Side-chain swaps in a nanobody against a DUF4325 protein

The starting design is a 121-residue nanobody (VHH), modelled against a DUF4325 domain-containing protein from Pseudomonadota.

Starting design: QVQLVESGGGMVQPGGSLRLSCAASGFTLSTDMSSWVRRAPGKGPEWVSTISTYPGGPSYAESVEGRFTISRDNAKNTLYLQMNSLKPEDTALYYCAKIVESRDFNDKIYWGQGTQVTVSS

Target, possibly one domain of the full protein: MKTIYIKDFSKYPGPRYESLGENSGEKFRDSFLIPAIMDNDLVCVDFDGVFGYGSSFLEEAFGGLVRKGISRNKIESLKKNLKSKDPSLTAEVVSYINDALRRI

Backbone model:
Amino acid sequence: MKTIYIKDFSKYPGPRYESLGENSGEKFRDSFLIPAIMDNDLVCVDFDGVFGYGSSFLEEAFGGLVRKGISRNKIESLKKNLKSKDPSLTAEVVSYINDALRRI
Amino acid sequence: QVQLVESGGGMVQPGGSLRLSCAASGFTLSTDMSSWVRRAPGKGPEWVSTISTYPGGPSYAESVEGRFTISRDNAKNTLYLQMNSLKPEDTALYYCAKIVESRDFNDKIYWGQGTQVTVSS
Repeated sequence: MKTIYIKDFSKYPGPRYESLGENSGEKFRDSFLIPAIMDNDLVCVDFDGVFGYGSSFLEEAFGGLVRKGISRNKIESLKKNLKSKDPSLTAEVVSYINDALRRI
Repeated sequence: QVQLVESGGGMVQPGGSLRLSCAASGFTLSTDMSSWVRRAPGKGPEWVSTISTYPGGPSYAESVEGRFTISRDNAKNTLYLQMNSLKPEDTALYYCAKIVESRDFNDKIYWGQGTQVTVSS
């Protein structure tokens, strides 16, 4: 199982697009999340130790994962492997994933 | 204009308690995540605690869990950190922090000036 620690990417992931900053949801999705999902059978994402999350970051990274065409089976597996001491954060992320799934 | 102002710091002996406050203006604390972050002398910023609007309750760094309690008074638009059983290693400048959403998707982190906590015998 591969665990991605968002704190190793940024302590304050906020903006949506890479053009707005290196701490963006687009950058995290494309450079960290997608490669891990393609190279590993099981991926866990750890949200702890980050100072705060932008909704723009979260929606682009995770809702954007669905829009990039990652298979439904991989998406459903990831939803079960979101790790946070704050369950409201994982609930928000799951809501973005589900919203994106409803639109395809 | 977004503004965060921390207060309530001071000098205490080990085992003591302090309550920090963070008054917010220009935005509402109750809409998403708000955090306490600290910077010890010669160190980078360290996450302490987060509270959000979703059910599930607050979260804490392992080093402070069981000793610190984050809370929010939405009517006063104020974030609190109750710190008990303070240790010398808790000595730091304490900030409240929040990423504020932007219509151009450039959500940015905002900080106050910080409030100093010094734990020393």

All structures and outcomes here are computed predictions, not experimental measurements. Numbering is sequential along each chain, not by an antibody scheme, and residues belong to the nanobody unless marked as the target's.

Framework residues Val37, Pro45, Trp47 and Trp111 gather around target Phe51. CDR1 meets target Phe51, Tyr53 and Leu89, while CDR2 lies by target Lys85, Asp86, Ser88 and Glu92. CDR3 covers the target loop around Gly14 and hydrogen-bonds to target Ser55 and Ser56. Each round alters the baseline, meaning the best design so far.

Round 1. Met33Leu/Glu101Thr replaces a CDR1 methionine resting on target Tyr53 and Leu89, and a CDR3 glutamate hydrogen-bonded to target Ser55. Our model estimates that the pair diminishes binding. It finds no reliable pose. Both new side chains are shorter and may fall short of their partners, but neither swap can be blamed alone.

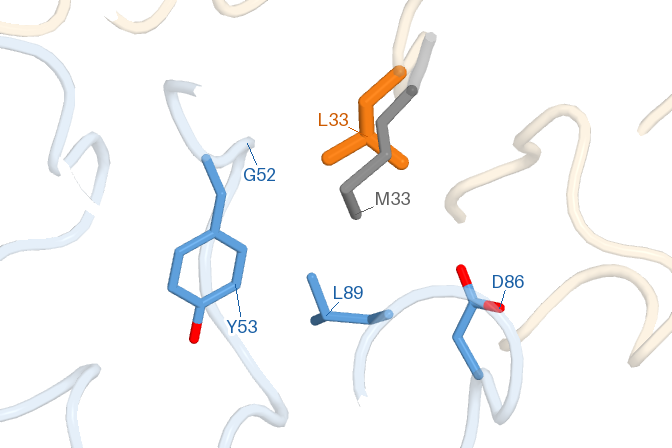
Met33Leu laid onto the baseline pose, with the old side chain gray, the new one orange, and target Gly52, Tyr53, Asp86 and Leu89 blue. Throughout, dashed lines are the polar contacts of just the one model drawn; the description keeps to bonds found in a majority of the models.

Round 2. Ser59Glu puts an acid in CDR2, where serine lies against target Lys85 and Asp86. The short version: worse predicted binding. The new contacts are uncertain, but repulsion from target Asp86 may outweigh any attraction to the lysine.

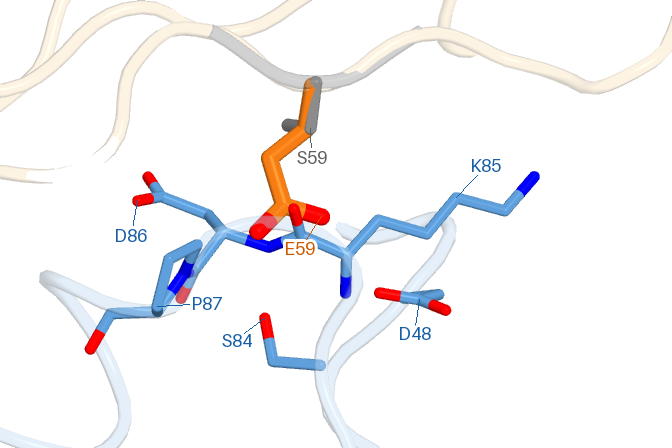
Ser59Glu overlaid on the baseline pose near target Lys85 and Asp86.

Round 3. Asn106Asp changes the CDR3 amide that leans on target Leu20. Relative to the baseline, it is predicted to bind worse. No dependable pose emerges. Since the shape hardly changes, the likely cost is placing a charge beside a hydrophobic side chain.

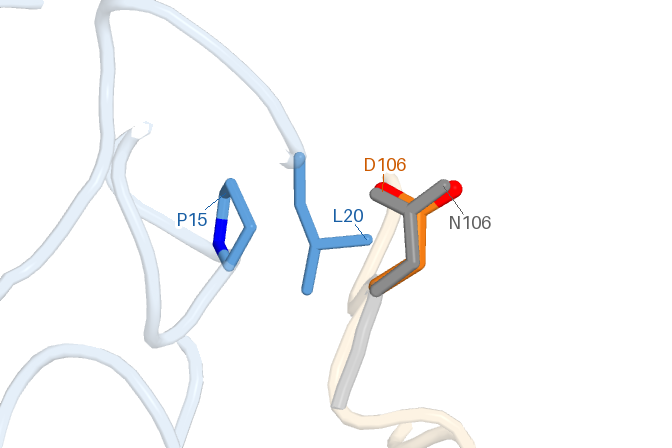
Asn106Asp with target Pro15 and Leu20.

Round 4. Ile109Arg replaces a CDR3 isoleucine nestled against target Tyr12 and Phe51. Our model estimates that this greatly diminishes binding. It cannot place the variant with confidence; a long, charged side chain presumably fits poorly against these rings.

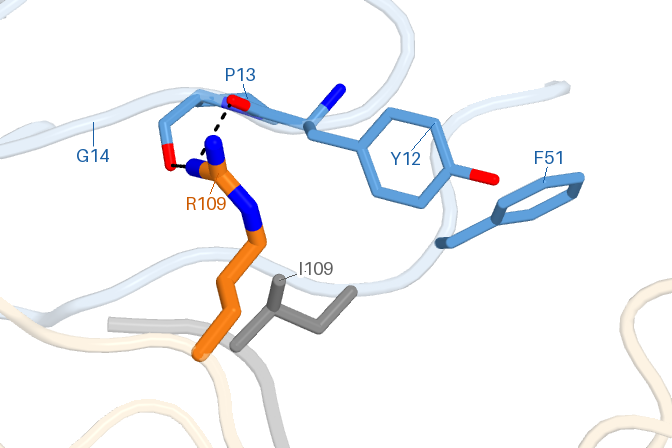
Ile109Arg with target Tyr12, Pro13, Gly14 and Phe51.

Round 5. Thr50Ser removes a methyl group from a CDR2 residue that grazes target Val50 and Asp86. In short: much better predicted binding, so this becomes the baseline. Ser50 only brushes target Val50, but Ser35 now packs against target Phe51. Trimming the methyl may let neighboring residues settle closer to the target.

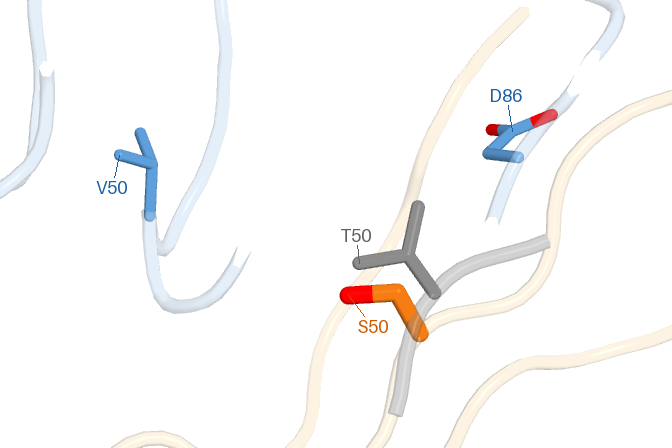
Thr50Ser with target Val50 and Asp86.

Round 6. Met33Trp/Ile99Leu alters two residues that now both touch target Gly52 and Tyr53, with Ile99 in CDR3 also reaching target Tyr12. Relative to the baseline, the pair is expected to bind far worse. The pose is unresolved. The bulky indole, the shifted branch of leucine, or both could spoil a close fit.

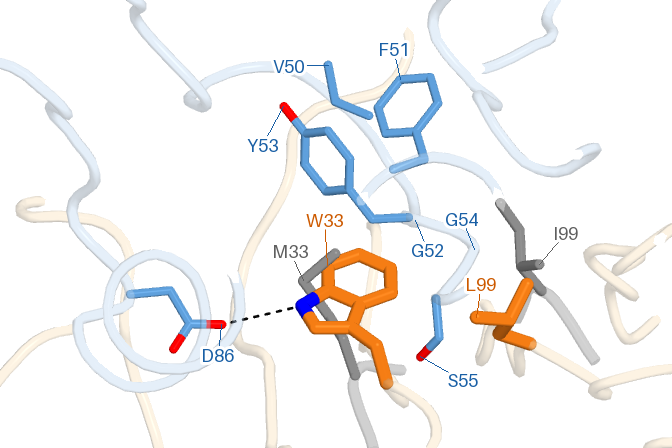
Met33Trp/Ile99Leu with target Phe51, Gly52 and Tyr53.

Round 7. Ser52Lys replaces a CDR2 hydroxyl that hydrogen-bonds to target Asp86 and Ser88. Our model estimates a large loss of binding. No clear pose results. Despite the nearby acid, lysine is probably too long to reproduce serine's close bonds.

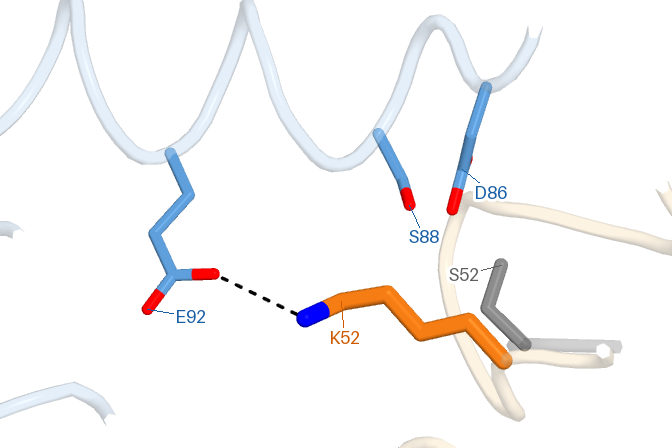
Ser52Lys with target Asp86, Ser88 and Glu92.

Round 8. Met33Trp/Ser35Tyr puts two aromatics in CDR1. Met33 touches target Gly52 and Tyr53, while Ser35 touches target Phe51 and bonds to its backbone. The short version: much worse modelled binding. Crowding is plausible, though the geometry is uncertain and neither swap is tested alone.

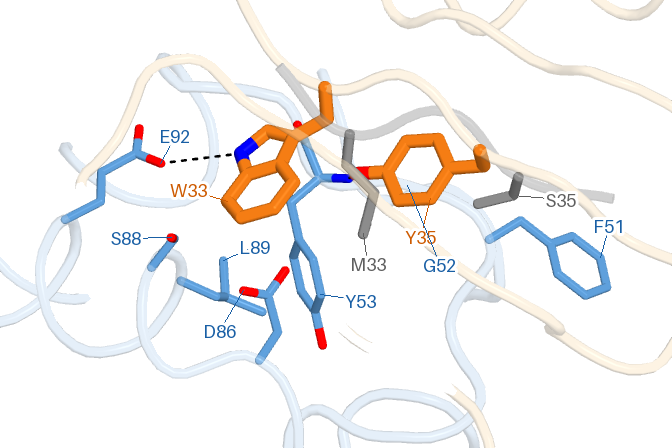
Met33Trp/Ser35Tyr with target Phe51, Gly52, Tyr53 and Asp86.

Round 9. Asp104Gln lengthens and neutralizes a CDR3 residue that only skims target Leu20. Against the baseline, it is predicted to bind far worse. The variant has no trustworthy pose, and so faint an original contact does not explain the drop.

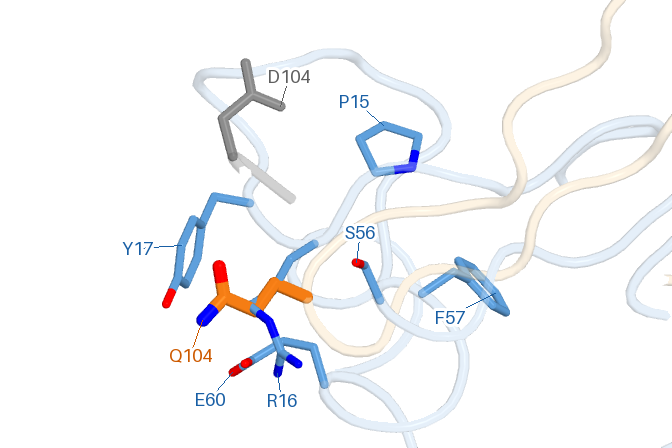
Asp104Gln overlaid on the baseline pose near target Arg16, Tyr17 and Ser56.

Round 10. Ser52Asn puts an amide in place of the hydroxyl bonded to target Asp86 and Ser88. Our model estimates that it diminishes binding. Asn52 makes only glancing contacts, and Tyr60 loses its backbone bond to target Lys85. Some packing is gained elsewhere, but that of Ser35 on target Phe51 and Ile99 on target Tyr12 is lost. As with lysine, serine's small size seems to suit this spot better.

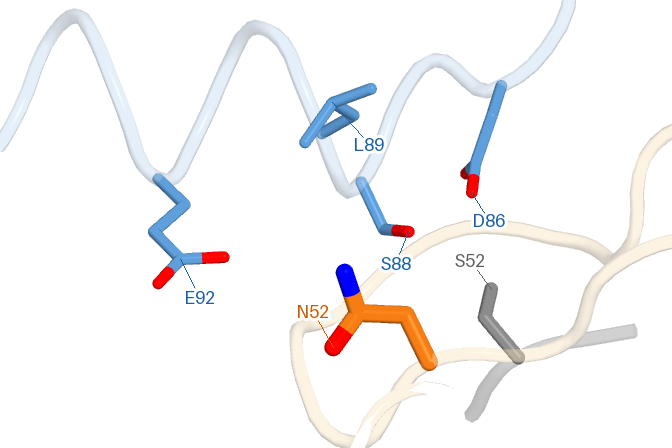
Ser52Asn with target Asp86, Ser88, Leu89 and Glu92.

Round 11. Asp104Asn removes the charge but keeps the length of the residue skimming target Leu20. In short: no real change is predicted, so the baseline keeps aspartate. Asn104 makes the same faint contact. Set beside glutamine, this suggests that length matters more than charge here.

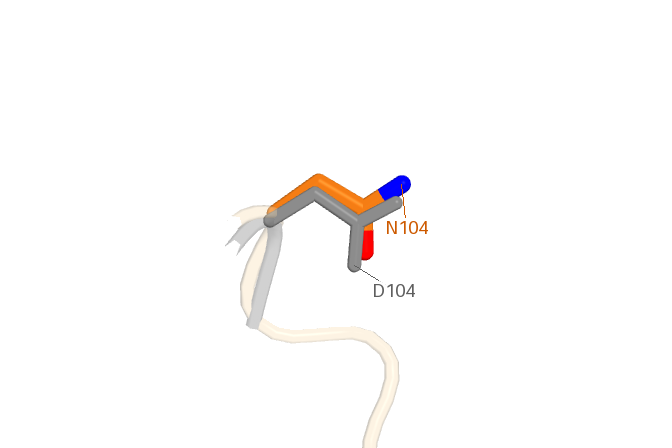
Asp104Asn, with no target residue near enough to draw.

Round 12. Ile109His brings an imidazole to the position that contacts target Tyr12 and Phe51. Relative to the baseline, it is expected to bind far worse. Its placement is uncertain, but a flat, polar ring may be a poor substitute for branched hydrocarbon.

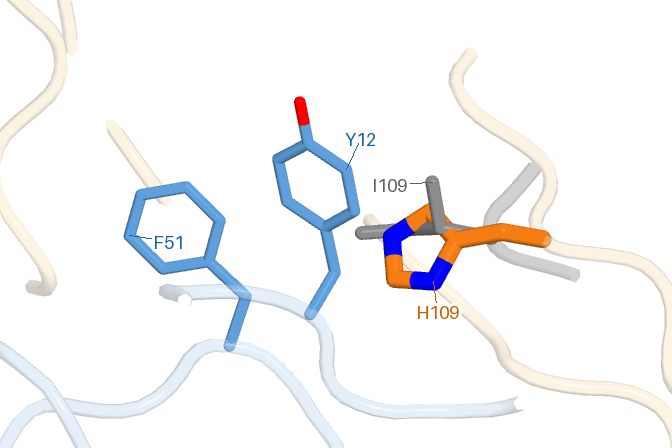
Ile109His overlaid on the baseline pose beside target Tyr12 and Phe51.

Round 13. Phe105Asn/Asn106Leu changes neighbors in CDR3. Phe105 lies on target Arg16 and Tyr17 and shares a backbone hydrogen bond with that arginine; Asn106 touches target Leu20. Our model estimates that the pair sharply diminishes binding. Without a credible pose or separate tests, lost ring packing and a misfitting leucine both remain possible causes.

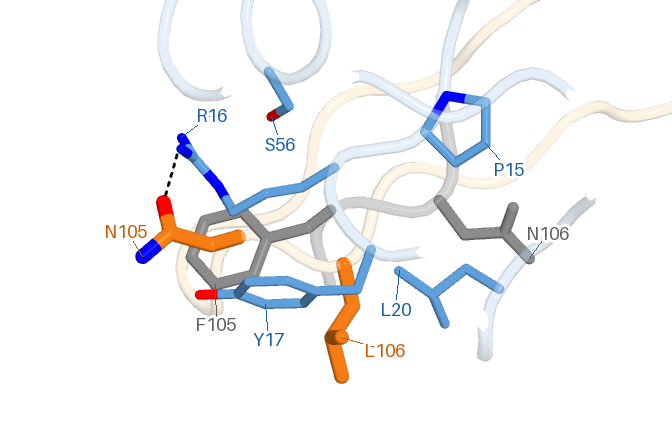
Phe105Asn/Asn106Leu with target Arg16, Tyr17 and Leu20.

Round 14. Phe105Leu changes only the ring lying on target Arg16 and Tyr17. The short version: much worse predicted binding. The model settles on no pose. Hydrophobicity alone appears insufficient, perhaps because forked leucine fits badly along the arginine.

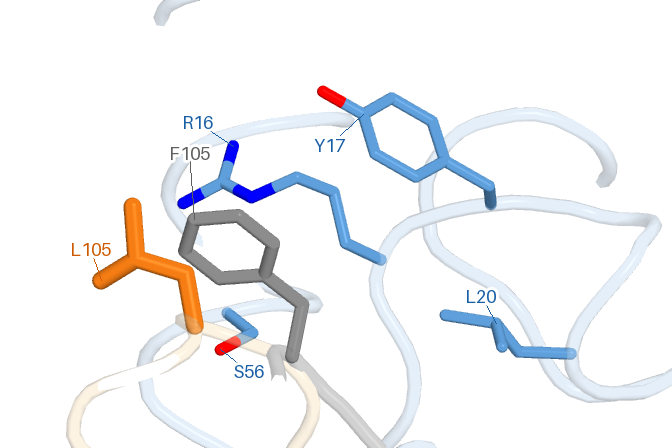
Phe105Leu with target Arg16, Tyr17, Leu20 and Ser56.

Round 15. Tyr54Phe/Ser59Arg alters CDR2, where Tyr54 now touches target Pro87 and Ser88, and Ser59 touches target Lys85. Compared with the baseline, the pair is expected to bind far worse. The new contacts cannot be read reliably. Arginine may crowd or repel the target lysine, though the lost tyrosine hydroxyl could also matter.

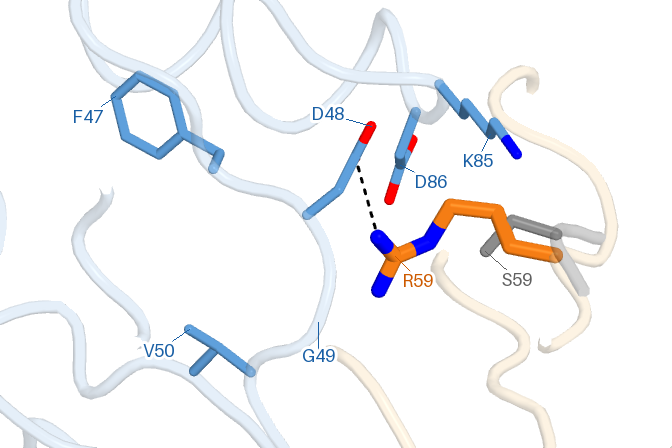
Ser59Arg with target Asp48, Lys85 and Asp86.

Round 16. Ser35Arg puts a long, positive side chain where serine touches target Phe51 and bonds to its backbone. Our model estimates that it boosts binding, and it joins Ser50 in the baseline. Arg35 keeps the hydrogen bond, lies against target Gly52 and forms a salt bridge with target Asp86, which plausibly drives the gain. The pose also shifts: Pro45 gains target Lys11, Gly49 and Val50, while Trp47 leaves target Gly49 and Phe51, and Met33 leaves target Tyr53.

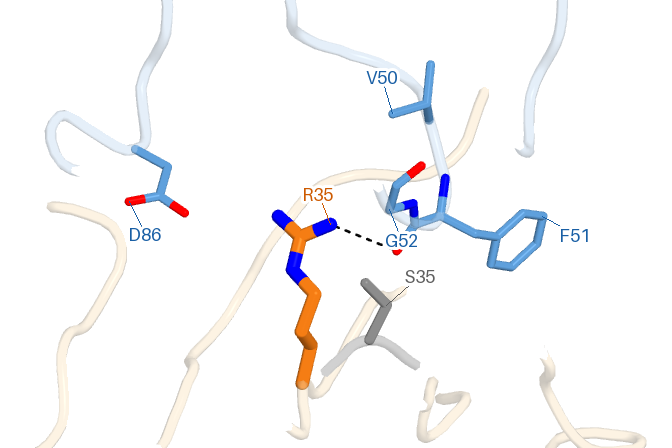
Ser35Arg with target Val50, Phe51, Gly52 and Asp86.

Round 17. Asp107Ser shortens a CDR3 acid that sits against target Gly14 and Gly54, bonding to the backbone of target Ser55 and Ser56 and to the latter's hydroxyl. In short: much worse computed binding. No convincing pose remains. One hydroxyl probably cannot replace a carboxylate that accepts several hydrogen bonds at a helix's start.

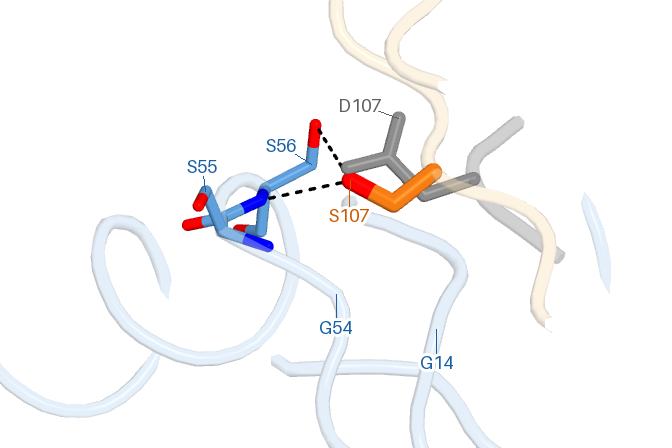
Asp107Ser with target Gly14, Gly54, Ser55 and Ser56.

Round 18. Tyr54Leu/Phe105Ser removes two rings. Tyr54 now has no stable target contact, while Phe105 still lies on target Arg16 and Tyr17. Relative to the baseline, the pair is predicted to bind better, and both swaps carry forward. Ser105 gives up target Tyr17 but keeps the packing and backbone bond with target Arg16, adding another hydrogen bond to it. Leu54 finds no lasting partner. The new bond may explain the gain, but neither swap is isolated.

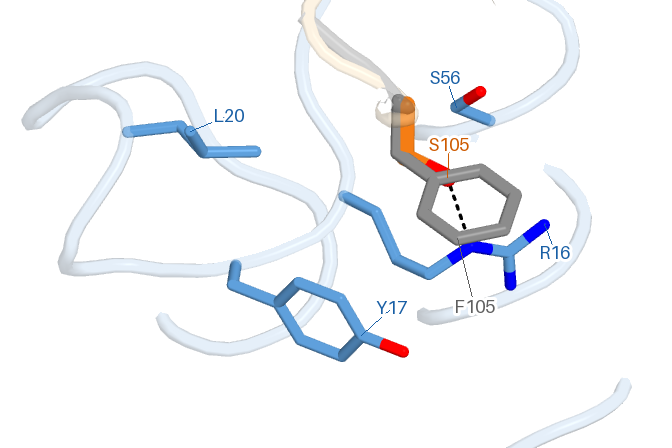
Phe105Ser with target Arg16, Tyr17, Leu20 and Ser56.

Round 19. Ile109Leu moves the branch point of a side chain now touching target Tyr12, Phe51, Gly52 and Tyr53. Our model estimates that it greatly diminishes binding, so isoleucine stays. Leu109 keeps all but target Tyr53, and Trp111 loses target Phe51. Isoleucine's exact shape apparently supports both its own packing and that of Trp111.

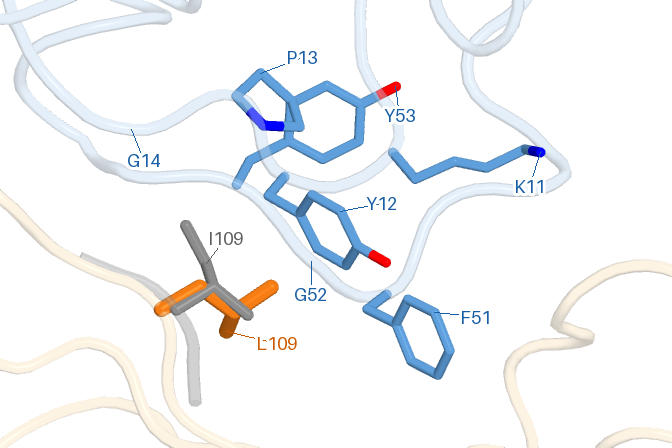
Ile109Leu with target Tyr12, Phe51, Gly52 and Tyr53.

The best design overall comes from round 18. It carries Ser35Arg/Thr50Ser/Tyr54Leu/Phe105Ser, has a confidently modelled interface, and is predicted to bind far better than the start.

Final design: QVQLVESGGGMVQPGGSLRLSCAASGFTLSTDMSRWVRRAPGKGPEWVSSISTLPGGPSYAESVEGRFTISRDNAKNTLYLQMNSLKPEDTALYYCAKIVESRDSNDKIYWGQGTQVTVSS

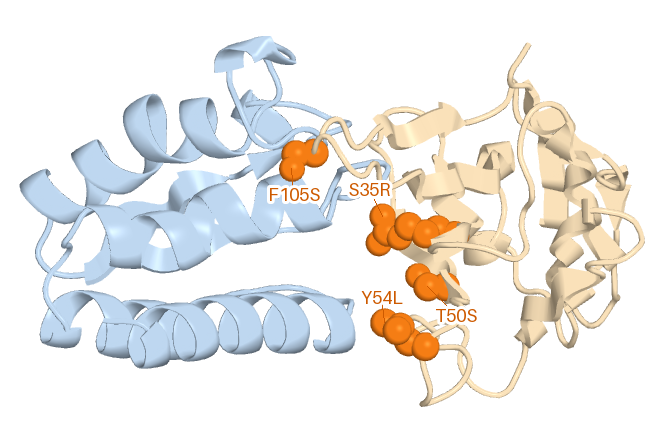
The final complex, with the target pale blue, the nanobody pale orange and the side chains that differ from the start as orange spheres.

Against this target, the predictions favor a hydrophobic cradle for target Phe51, built from Val37, Pro45, Tyr95, Ile109 and Trp111, with Ile99 covering target Gly52 and Tyr53. Position 109 prefers isoleucine even over leucine. Around that core they favor well-matched polar groups: Arg35 reaching target Asp86, Asp107 and Glu101 bonding to the target helix at Ser55 and Ser56, and Ser105, tested only alongside Leu54, bonding to target Arg16.

They also favor small serines at 50, 52 and 59, a short side chain at 104 and neutral asparagine at 106, all tested before the pose shift. They disfavor leucine at 105, arginine or histidine at 109, and loss of the carboxylate at 107. Tryptophan at 33 looks unfavorable too, though that evidence comes only from paired swaps.